# Substitutions in an antibody Fv against a Variovorax DUF3606 protein

An arginine sits on a loop at the edge of the largely helical site on our target, a DUF3606 domain-containing protein from Variovorax. All structures and binding effects here are computed rather than measured.

Target: MPQNQASSQAESIDVSSTRAVEDLARRFDATPEQIREAVKAVGSRVADVELHLKGTRSASNEQRVDSSP

Starting Fv: VH: QVQLVQSGAEVKKPGSSVKVSCKASGGSLSNYYIHWVRQAPGQGLEWMGIILTATGKIYYNQRFKGRVTITADESTSTAYMELSSLRSEDTAVYYCARSDDNISGSFVADVWGQGTLVTVSS VL: DIVMTQTPLSLSVTPGQPASISCRSSQSLLLSSGNNYLHWYLQKPGQSPQLLIYEASNRFSGVPDRFSGSGSGTDFTLKISRVEAEDVGVYYCMQTFELAFTFGQGTKLEIK

Folding the sequences together gives this model.
Amino acid sequence: MPQNQASSQAESIDVSSTRAVEDLARRFDATPEQIREAVKAVGSRVADVELHLKGTRSASNEQRVDSSP
Amino acid sequence: QVQLVQSGAEVKKPGSSVKVSCKASGGSLSNYYIHWVRQAPGQGLEWMGIILTATGKIYYNQRFKGRVTITADESTSTAYMELSSLRSEDTAVYYCARSDDNISGSFVADVWGQGTLVTVSS
Amino acid sequence: DIVMTQTPLSLSVTPGQPASISCRSSQSLLLSSGNNYLHWYLQKPGQSPQLLIYEASNRFSGVPDRFSGSGSGTDFTLKISRVEAEDVGVYYCMQTFELAFTFGQGTKLEIK
Repeated sequence: MPQNQASSQAESIDVSSTRAVEDLARRFDATPEQIREAVKAVGSRVADVELHLKGTRSASNEQRVDSSP
Repeated sequence: QVQLVQSGAEVKKPGSSVKVSCKASGGSLSNYYIHWVRQAPGQGLEWMGIILTATGKIYYNQRFKGRVTITADESTSTAYMELSSLRSEDTAVYYCARSDDNISGSFVADVWGQGTLVTVSS
Repeated sequence: DIVMTQTPLSLSVTPGQPASISCRSSQSLLLSSGNNYLHWYLQKPGQSPQLLIYEASNRFSGVPDRFSGSGSGTDFTLKISRVEAEDVGVYYCMQTFELAFTFGQGTKLEIK
């Protein structure tokens, strides 16, 4: 895979922007609350938020994956 | 072009620990995710966990609950996996694999280390 | 965990003939944005796995065009239009839709 511009300039979410949070929530099939919780847990880098959501996408999934700070 | 070079094969006794290293060559581990995957002889692939090397954030497969520790050292571009309380069924080839920071969220592992055989026997 | 089921588990093919491998997931791997988080790997004898197809249908760089992937949701297929001797090994599907990530059991391809 060729490295794209997003990889070299790491995308971040502005959690204070309601529109940005809602856009990201739609993109990842999550709720705005899940996006805000993810940012609090892993910071504002979009890839990190997405990885967190893969571990928490449903309540039962949160019980299957161990994570560390 | 990044390559992942792993530490050499090890023979261990039951109850001991092993620490496998995975060094990025031709680049750095910054802003990449490193998977650890193992393969018992004649068996399939089993995902063990993933680390974001820049922050040290880790997600473990619960199947290894309490026995696996994954770490990374950005200054040496090296990731580590330590498996404790070894049993004979932990005999396997252990792989590290990289995925790029990926906006689509695929987290597909596109660069793999050569593998490290860990043999657990008395 | 999402269970990934491959069929067949073993396949013996005359060179030049097509091959087809199925992968079925226990739940959908499709985001509503249209992305399928299903990938295919080949592990040649004595080697590390190598990426063939990512996100169901995209060939990875350097992979010959005789390899193609298709499917969506829960049912995916890897096809080799004309099998060559270098294609021997074990094929794995992998999902990255949710943690913990999981692989299929593998399909061993042999030349007869």

Numbering is sequential along each chain. Antibody residues are marked heavy-chain or light-chain, and unmarked residues are the target's. Each step modifies the parent sequence, meaning the best design so far.

## Step 1: heavy-chain Asn102→Ser/Gly105→Thr

In CDR-H3, heavy-chain Asn102 has no steady contact and heavy-chain Gly105 only grazes Glu50. Once both substitutions are introduced, the predicted interaction strengthens, and both are kept. The pose shifts, with the serine hydrogen-bonding to Ser8 and the threonine to Arg27. These small hydroxyl side chains probably anchor the loop, though their contributions cannot be separated.

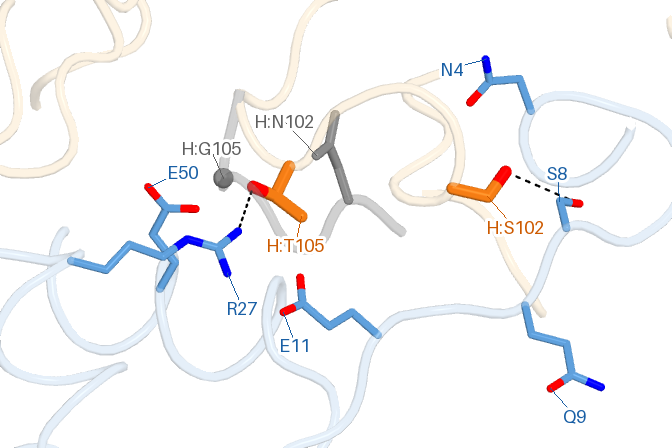
Heavy-chain Asn102→Ser/Gly105→Thr, old side chains gray and new ones orange, with target residues including Ser8 and Arg27 in blue. In every panel, a dashed line is a polar contact in that particular model; some don't hold up in repeat predictions, and the text doesn't count them.

## Step 2: heavy-chain Ser102→Asn/light-chain Glu98→Leu

Heavy-chain Ser102 bonds to Ser8, while light-chain Glu98 in CDR-L3 brushes Asn61. Modelled binding drops sharply, so the parent sequence stands. The leucine meets Lys54, Arg57 and Ser58, but the pose shifts and the Ser8 and Arg27 hydrogen bonds disappear. The added packing apparently cannot replace them.

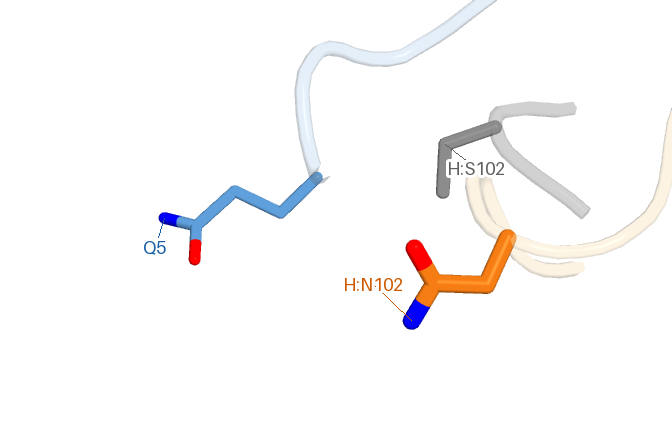
Heavy-chain Ser102→Asn beside target Gln5, with the old binder superposed on the new pose.

## Step 3: heavy-chain Ala54→Val/light-chain Phe97→Met

Heavy-chain Ala54 in CDR-H2 makes no lasting contact, and light-chain Phe97 in CDR-L3 bonds to Lys54 through its backbone. This variant is predicted to bind about as strongly as the parent sequence, which is retained. The valine finds no partner, and methionine offers the same backbone bond, which likely explains the tie.

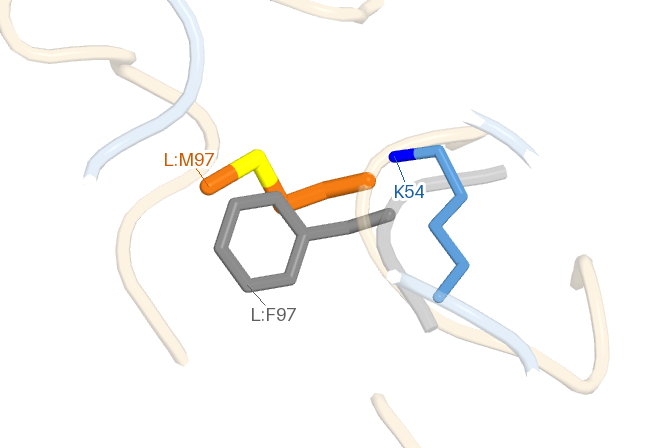
Light-chain Phe97→Met beside target Lys54.

## Step 4: light-chain Tyr37→Arg/Ala100→Tyr

Light-chain Tyr37 in CDR-L1 hydrogen-bonds to Glu50 and lies against it and Lys54; light-chain Ala100 has no stable contact. The pair is computed to be highly unfavorable for binding and is dropped. No reliable pose emerges, so I can only suggest repulsion between the arginine and Lys54, or crowding by the new tyrosine.

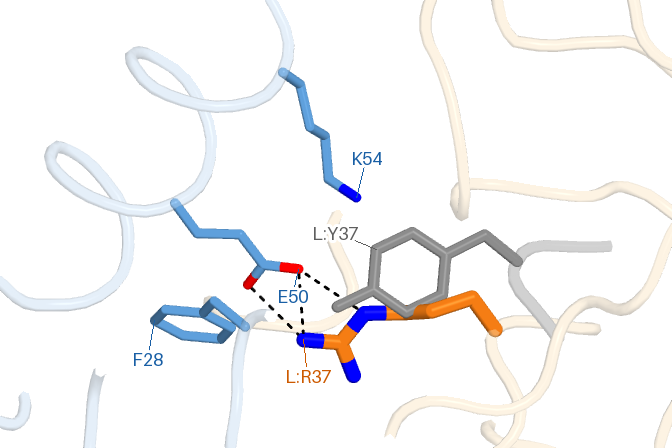
Light-chain Tyr37→Arg with target Phe28, Glu50 and Lys54.

## Step 5: heavy-chain Thr55→Ile

This CDR-H2 threonine has no regular partner on the target. With isoleucine in its place, the modelled interaction strengthens, and the substitution is carried forward. In a shifted pose, the isoleucine rests against Val42, although light-chain Phe101 leaves Lys54. Covering a valine with another aliphatic side chain is the likely gain.

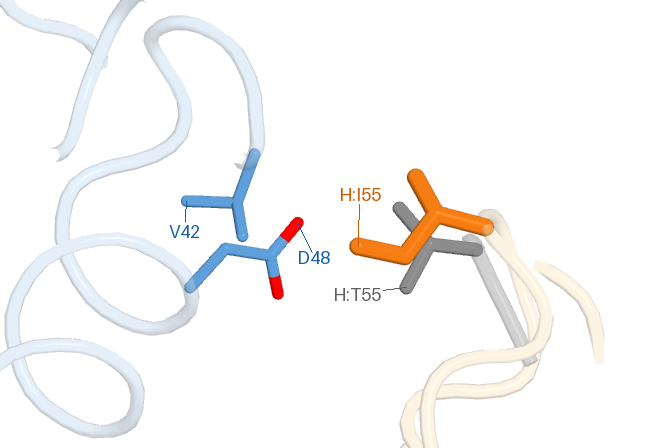
Heavy-chain Thr55→Ile with target Val42 and Asp48.

## Step 6: heavy-chain Ile58→Ala

Heavy-chain Ile58, also in CDR-H2, skims Asp66, Ser67 and Ser68 in the target's tail. Predicted binding drops, so the isoleucine stays. Alanine still grazes Asp66, but heavy-chain Tyr33 loses its packing against Arg45, and heavy-chain Leu52 and light-chain Leu99 leave Leu51. The isoleucine may act indirectly, by supporting the loop.

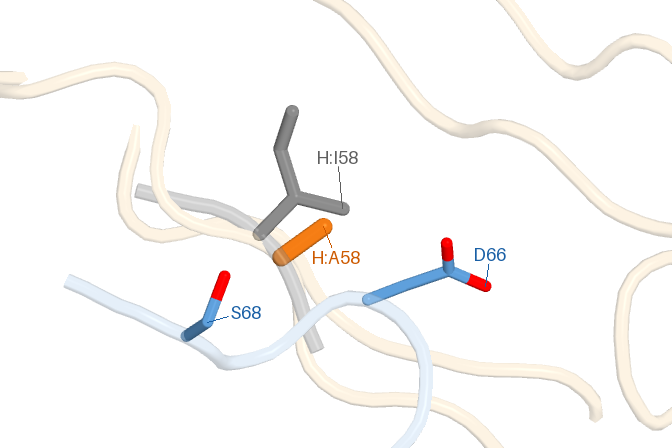
Heavy-chain Ile58→Ala near target Asp66 and Ser68.

## Step 7: heavy-chain Ser30→Arg

This CDR-H1 serine just reaches Arg45. In the variant, binding is expected to be about as strong as in the parent sequence, which remains in place. The new arginine is equally peripheral, probably too loosely engaged for its charge to matter.

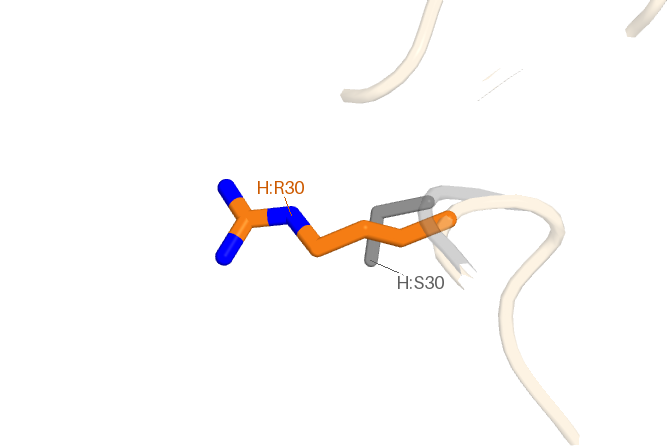
Heavy-chain Ser30→Arg, with no target residue near enough to draw.

## Step 8: heavy-chain Lys57→Gln/Ile103→Gln

Heavy-chain Lys57 in CDR-H2 lightly touches Val42, His52 and Ser68; heavy-chain Ile103 in CDR-H3 has no steady contact. The pair is predicted to be unfavorable for binding and is set aside. Heavy-chain Gln57 packs against Val42, and the pose moves. Hydrogen bonds form elsewhere to His52 and Glu50, while contacts with Arg45 and Gly55 are lost. The losses may outweigh the gains, but neither substitution can be singled out.

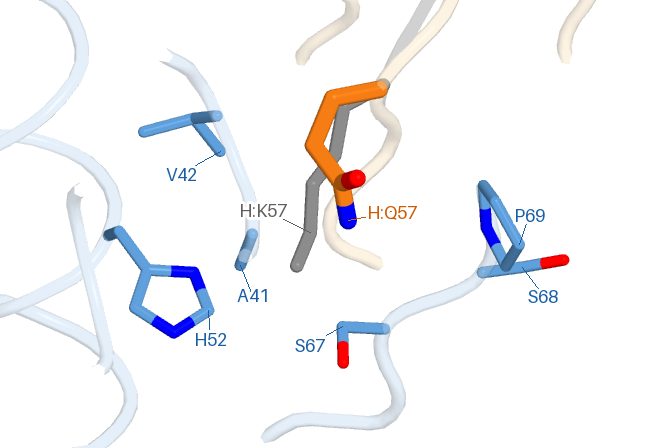
Heavy-chain Lys57→Gln among target residues including Val42, His52 and Ser68.

## Step 9: heavy-chain Leu52→Ala/light-chain Thr96→Ser

Heavy-chain Leu52 in CDR-H2 lies against Asp48 and Leu51, and the backbone of light-chain Thr96 bonds to Lys54. Once both are trimmed, the computed interaction strengthens, giving a new parent sequence. The serine keeps the backbone bond. The alanine hardly reaches the target, but heavy-chain Tyr33 and heavy-chain Ile55 now pack against Asp48, the tyrosine giving up its bond to that residue's backbone. Less bulk may let these neighbors settle closer.

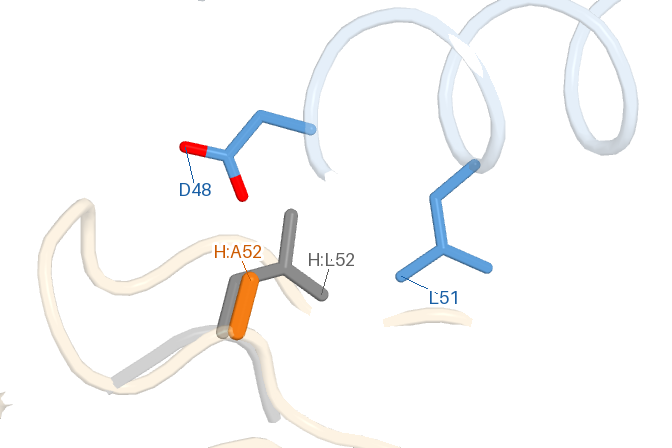
Heavy-chain Leu52→Ala with target Asp48 and Leu51.

## Step 10: heavy-chain Tyr32→His/Thr105→Ile

Heavy-chain Tyr32 in CDR-H1 brushes Arg45, while heavy-chain Thr105 hydrogen-bonds to Arg27. Modelled binding drops, and neither substitution is kept. The histidine makes no steady contact, and the isoleucine lies against Glu50 with no hydroxyl to offer Arg27. That lost bond and a looser hold on Arg45 are plausible causes.

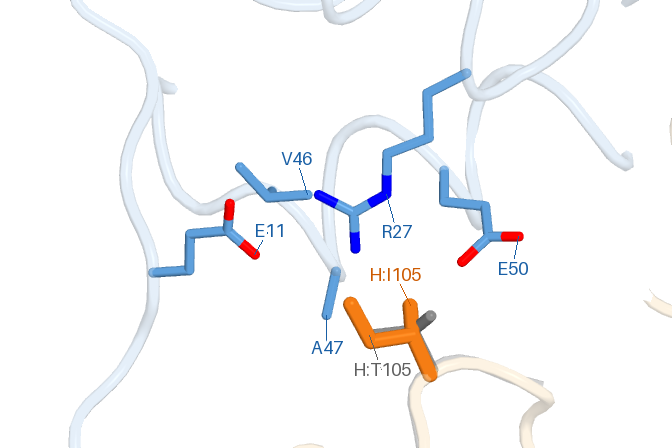
Heavy-chain Thr105→Ile with target residues including Arg27, Ala47 and Glu50.

## Step 11: heavy-chain Tyr33→Phe/light-chain Tyr37→Asp

Heavy-chain Tyr33 in CDR-H1 hydrogen-bonds to Arg45 and Asp48 and also covers Ala47 and Leu51; light-chain Tyr37 bonds to Glu50. Predicted binding is weaker than in the parent sequence, so both tyrosines stay. In a shifted pose, phenylalanine keeps most of the packing but loses the hydrogen bonds. The aspartate forms a salt bridge with Lys54 yet sits close to the like charge of Glu50. Either change could account for the loss.

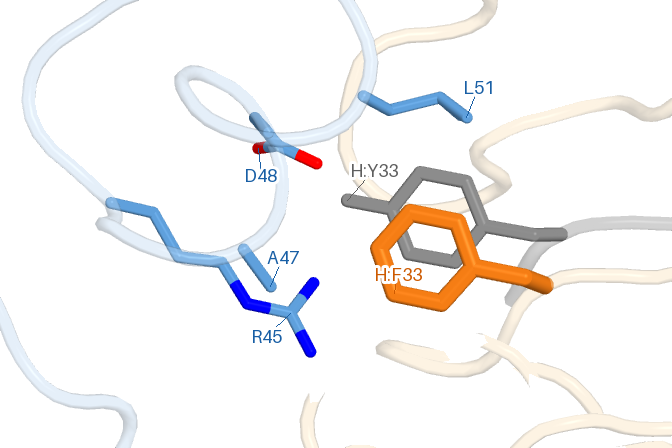
Heavy-chain Tyr33→Phe with target Arg45, Ala47, Asp48 and Leu51.

## Step 12: heavy-chain Asp101→Gln

This CDR-H3 aspartate forms a salt bridge with Arg45 and touches Ala47. The substitution is computed to be unfavorable for binding and is discarded. Glutamine keeps the Ala47 contact, but the salt bridge goes and heavy-chain Tyr33 releases Arg45. The negative charge probably both attracts the arginine and positions it for the tyrosine.

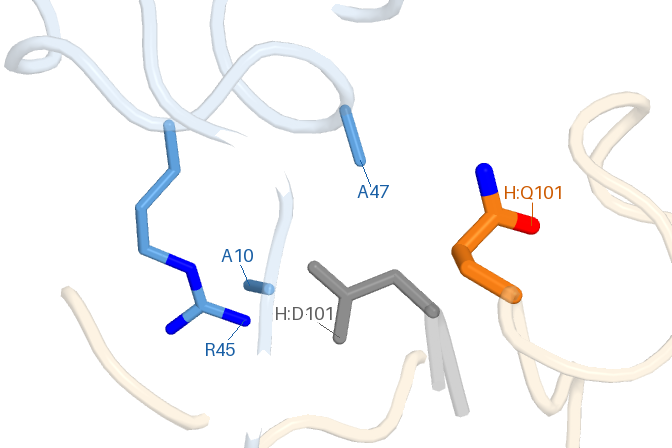
Heavy-chain Asp101→Gln with target Ala10, Arg45 and Ala47.

## Step 13: heavy-chain Ile55→Arg/Asp101→Ile

Heavy-chain Ile55 rests against Val42 and Asp48, and heavy-chain Asp101 pairs with Arg45. With both replaced, the predicted interaction weakens greatly, and the parent sequence holds. The new isoleucine retains only Ala47. The new arginine pairs with Asp48 but leaves Val42 and approaches Arg45. Thus Arg45 loses its countercharge and gains a positive neighbor, probably a compounded penalty.

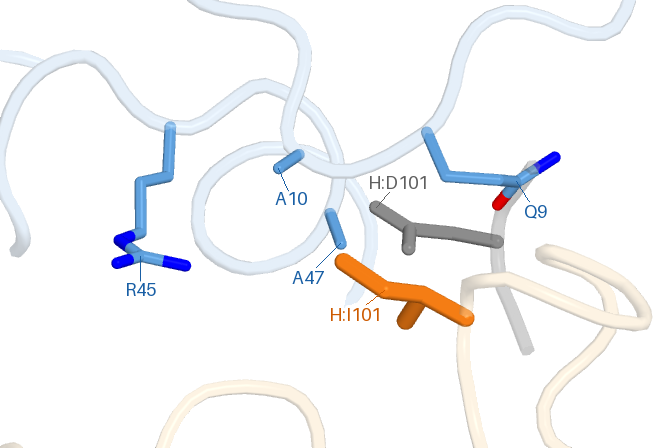
Heavy-chain Asp101→Ile with target Gln9, Ala10, Arg45 and Ala47.

## Step 14: heavy-chain Asp101→Asn/light-chain Leu31→Phe

Heavy-chain Asp101 holds Arg45, while light-chain Leu31 in CDR-L1 sits against Phe28. Computed binding drops, and the pair is not retained. The new phenylalanine still meets Phe28, but the asparagine merely skirts Gln9, Ala10 and Ala47. Since asparagine is about the size of aspartate, the missing charge is the likelier cause.

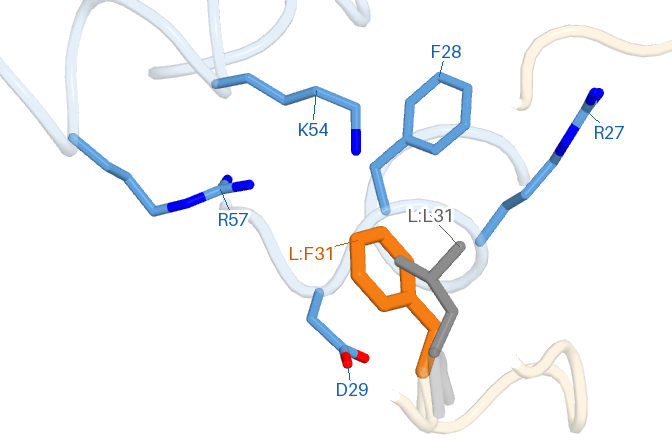
Light-chain Leu31→Phe with target residues including Arg27, Phe28 and Asp29.

## Step 15: heavy-chain Ile55→Thr/Asp101→Asn

The isoleucine covers Val42 and Asp48, and the aspartate contacts Arg45 and Ala47. Replacing them is predicted to be highly unfavorable for binding, so both stay. Threonine keeps only Asp48, and asparagine only Ala47. The Val42 packing and Arg45 salt bridge go together, and steps 5 and 12 suggest that each loss contributes.

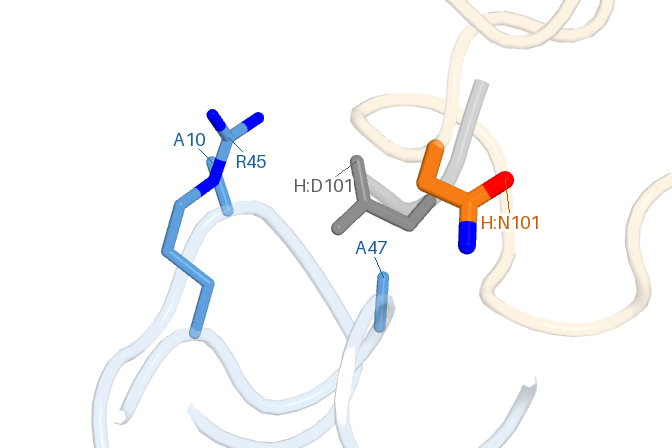
Heavy-chain Asp101→Asn with target Ala10, Arg45 and Ala47.

## Step 16: heavy-chain Tyr59→Asn/light-chain Phe101→Trp

Heavy-chain Tyr59 in CDR-H2 spans Leu51, His52 and Gly55, and light-chain Phe101 in CDR-L3 lies against Lys54. Expected binding is far weaker than in the parent sequence, which is kept. The complex cannot be modelled with confidence, so contacts offer no explanation. Removing a ring from the helix face, or enlarging one beside Lys54, could spoil the fit.

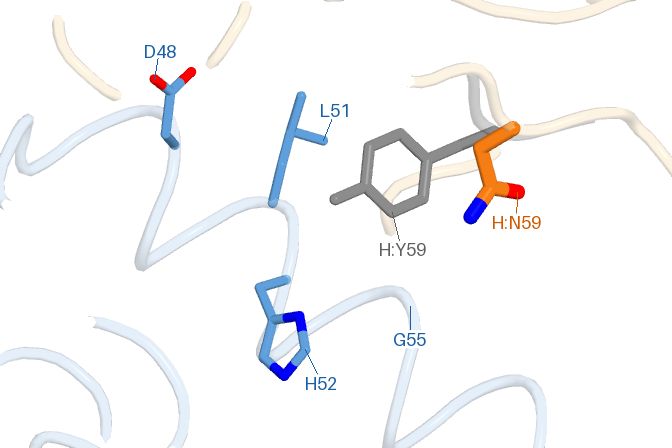
Heavy-chain Tyr59→Asn superposed on the parent's pose, with target Asp48, Leu51, His52 and Gly55.

## Step 17: light-chain Phe97→Ile

Light-chain Phe97 engages Lys54 through its main chain. Predicted binding stays about level, and the parent sequence is unchanged. Isoleucine preserves the bond, as methionine does in step 3, suggesting that the ring contributes little.

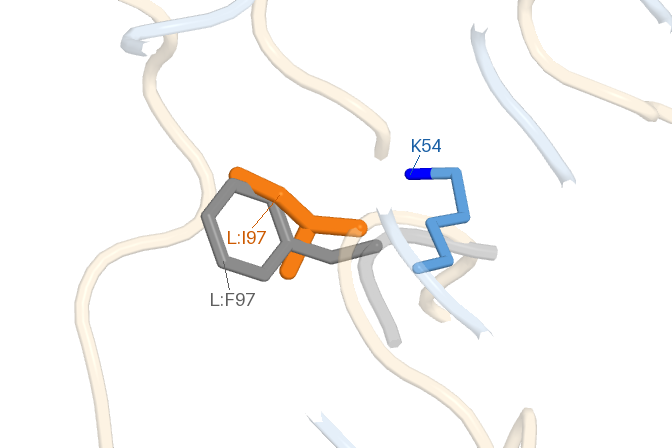
Light-chain Phe97→Ile beside target Lys54.

## The resulting design and the target's preferences

The best design comes from step 9 and is predicted to bind far better than the start, with a confidently modelled interface. It carries heavy-chain Leu52→Ala/Thr55→Ile/Asn102→Ser/Gly105→Thr and light-chain Thr96→Ser.

Final Fv: VH: QVQLVQSGAEVKKPGSSVKVSCKASGGSLSNYYIHWVRQAPGQGLEWMGIIATAIGKIYYNQRFKGRVTITADESTSTAYMELSSLRSEDTAVYYCARSDDSISTSFVADVWGQGTLVTVSS VL: DIVMTQTPLSLSVTPGQPASISCRSSQSLLLSSGNNYLHWYLQKPGQSPQLLIYEASNRFSGVPDRFSGSGSGTDFTLKISRVEAEDVGVYYCMQSFELAFTFGQGTKLEIK

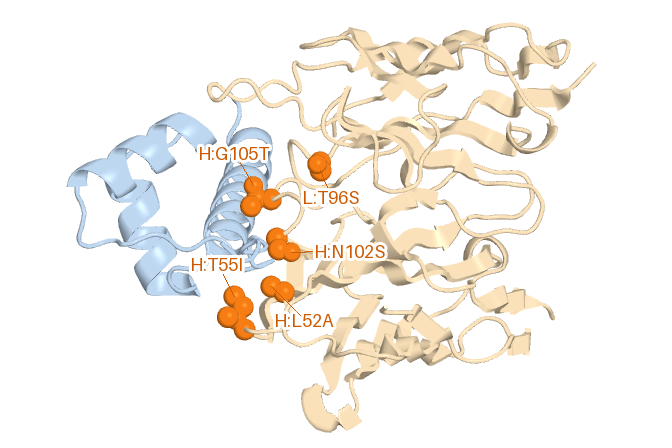
The final complex, target pale blue and binder pale orange, with side chains that differ from the start as orange spheres.

The predictions favor a carboxylate at heavy-chain position 101 for Arg45 and an aliphatic side chain at heavy-chain 55 for Val42. Single substitutions support both, and also favor isoleucine over alanine at heavy-chain 58.

Less directly, paired substitutions favor tyrosines at heavy-chain 33 for Arg45 and Asp48, at heavy-chain 59 for the helix around Leu51, and at light-chain 37 for Glu50. They also point to small hydroxyl side chains at heavy-chain 102 and 105, facing Ser8 and Arg27, and to small residues at heavy-chain 52 and light-chain 96. Lys54 is held by CDR-L3 backbone bonds and by packing from light-chain Leu99 and light-chain Phe101, while light-chain 97 tolerates several hydrophobic side chains.

The predictions argue against neutralizing the partner of Arg45, placing like charges beside Arg45, Glu50 or Lys54, and removing the interface tyrosines.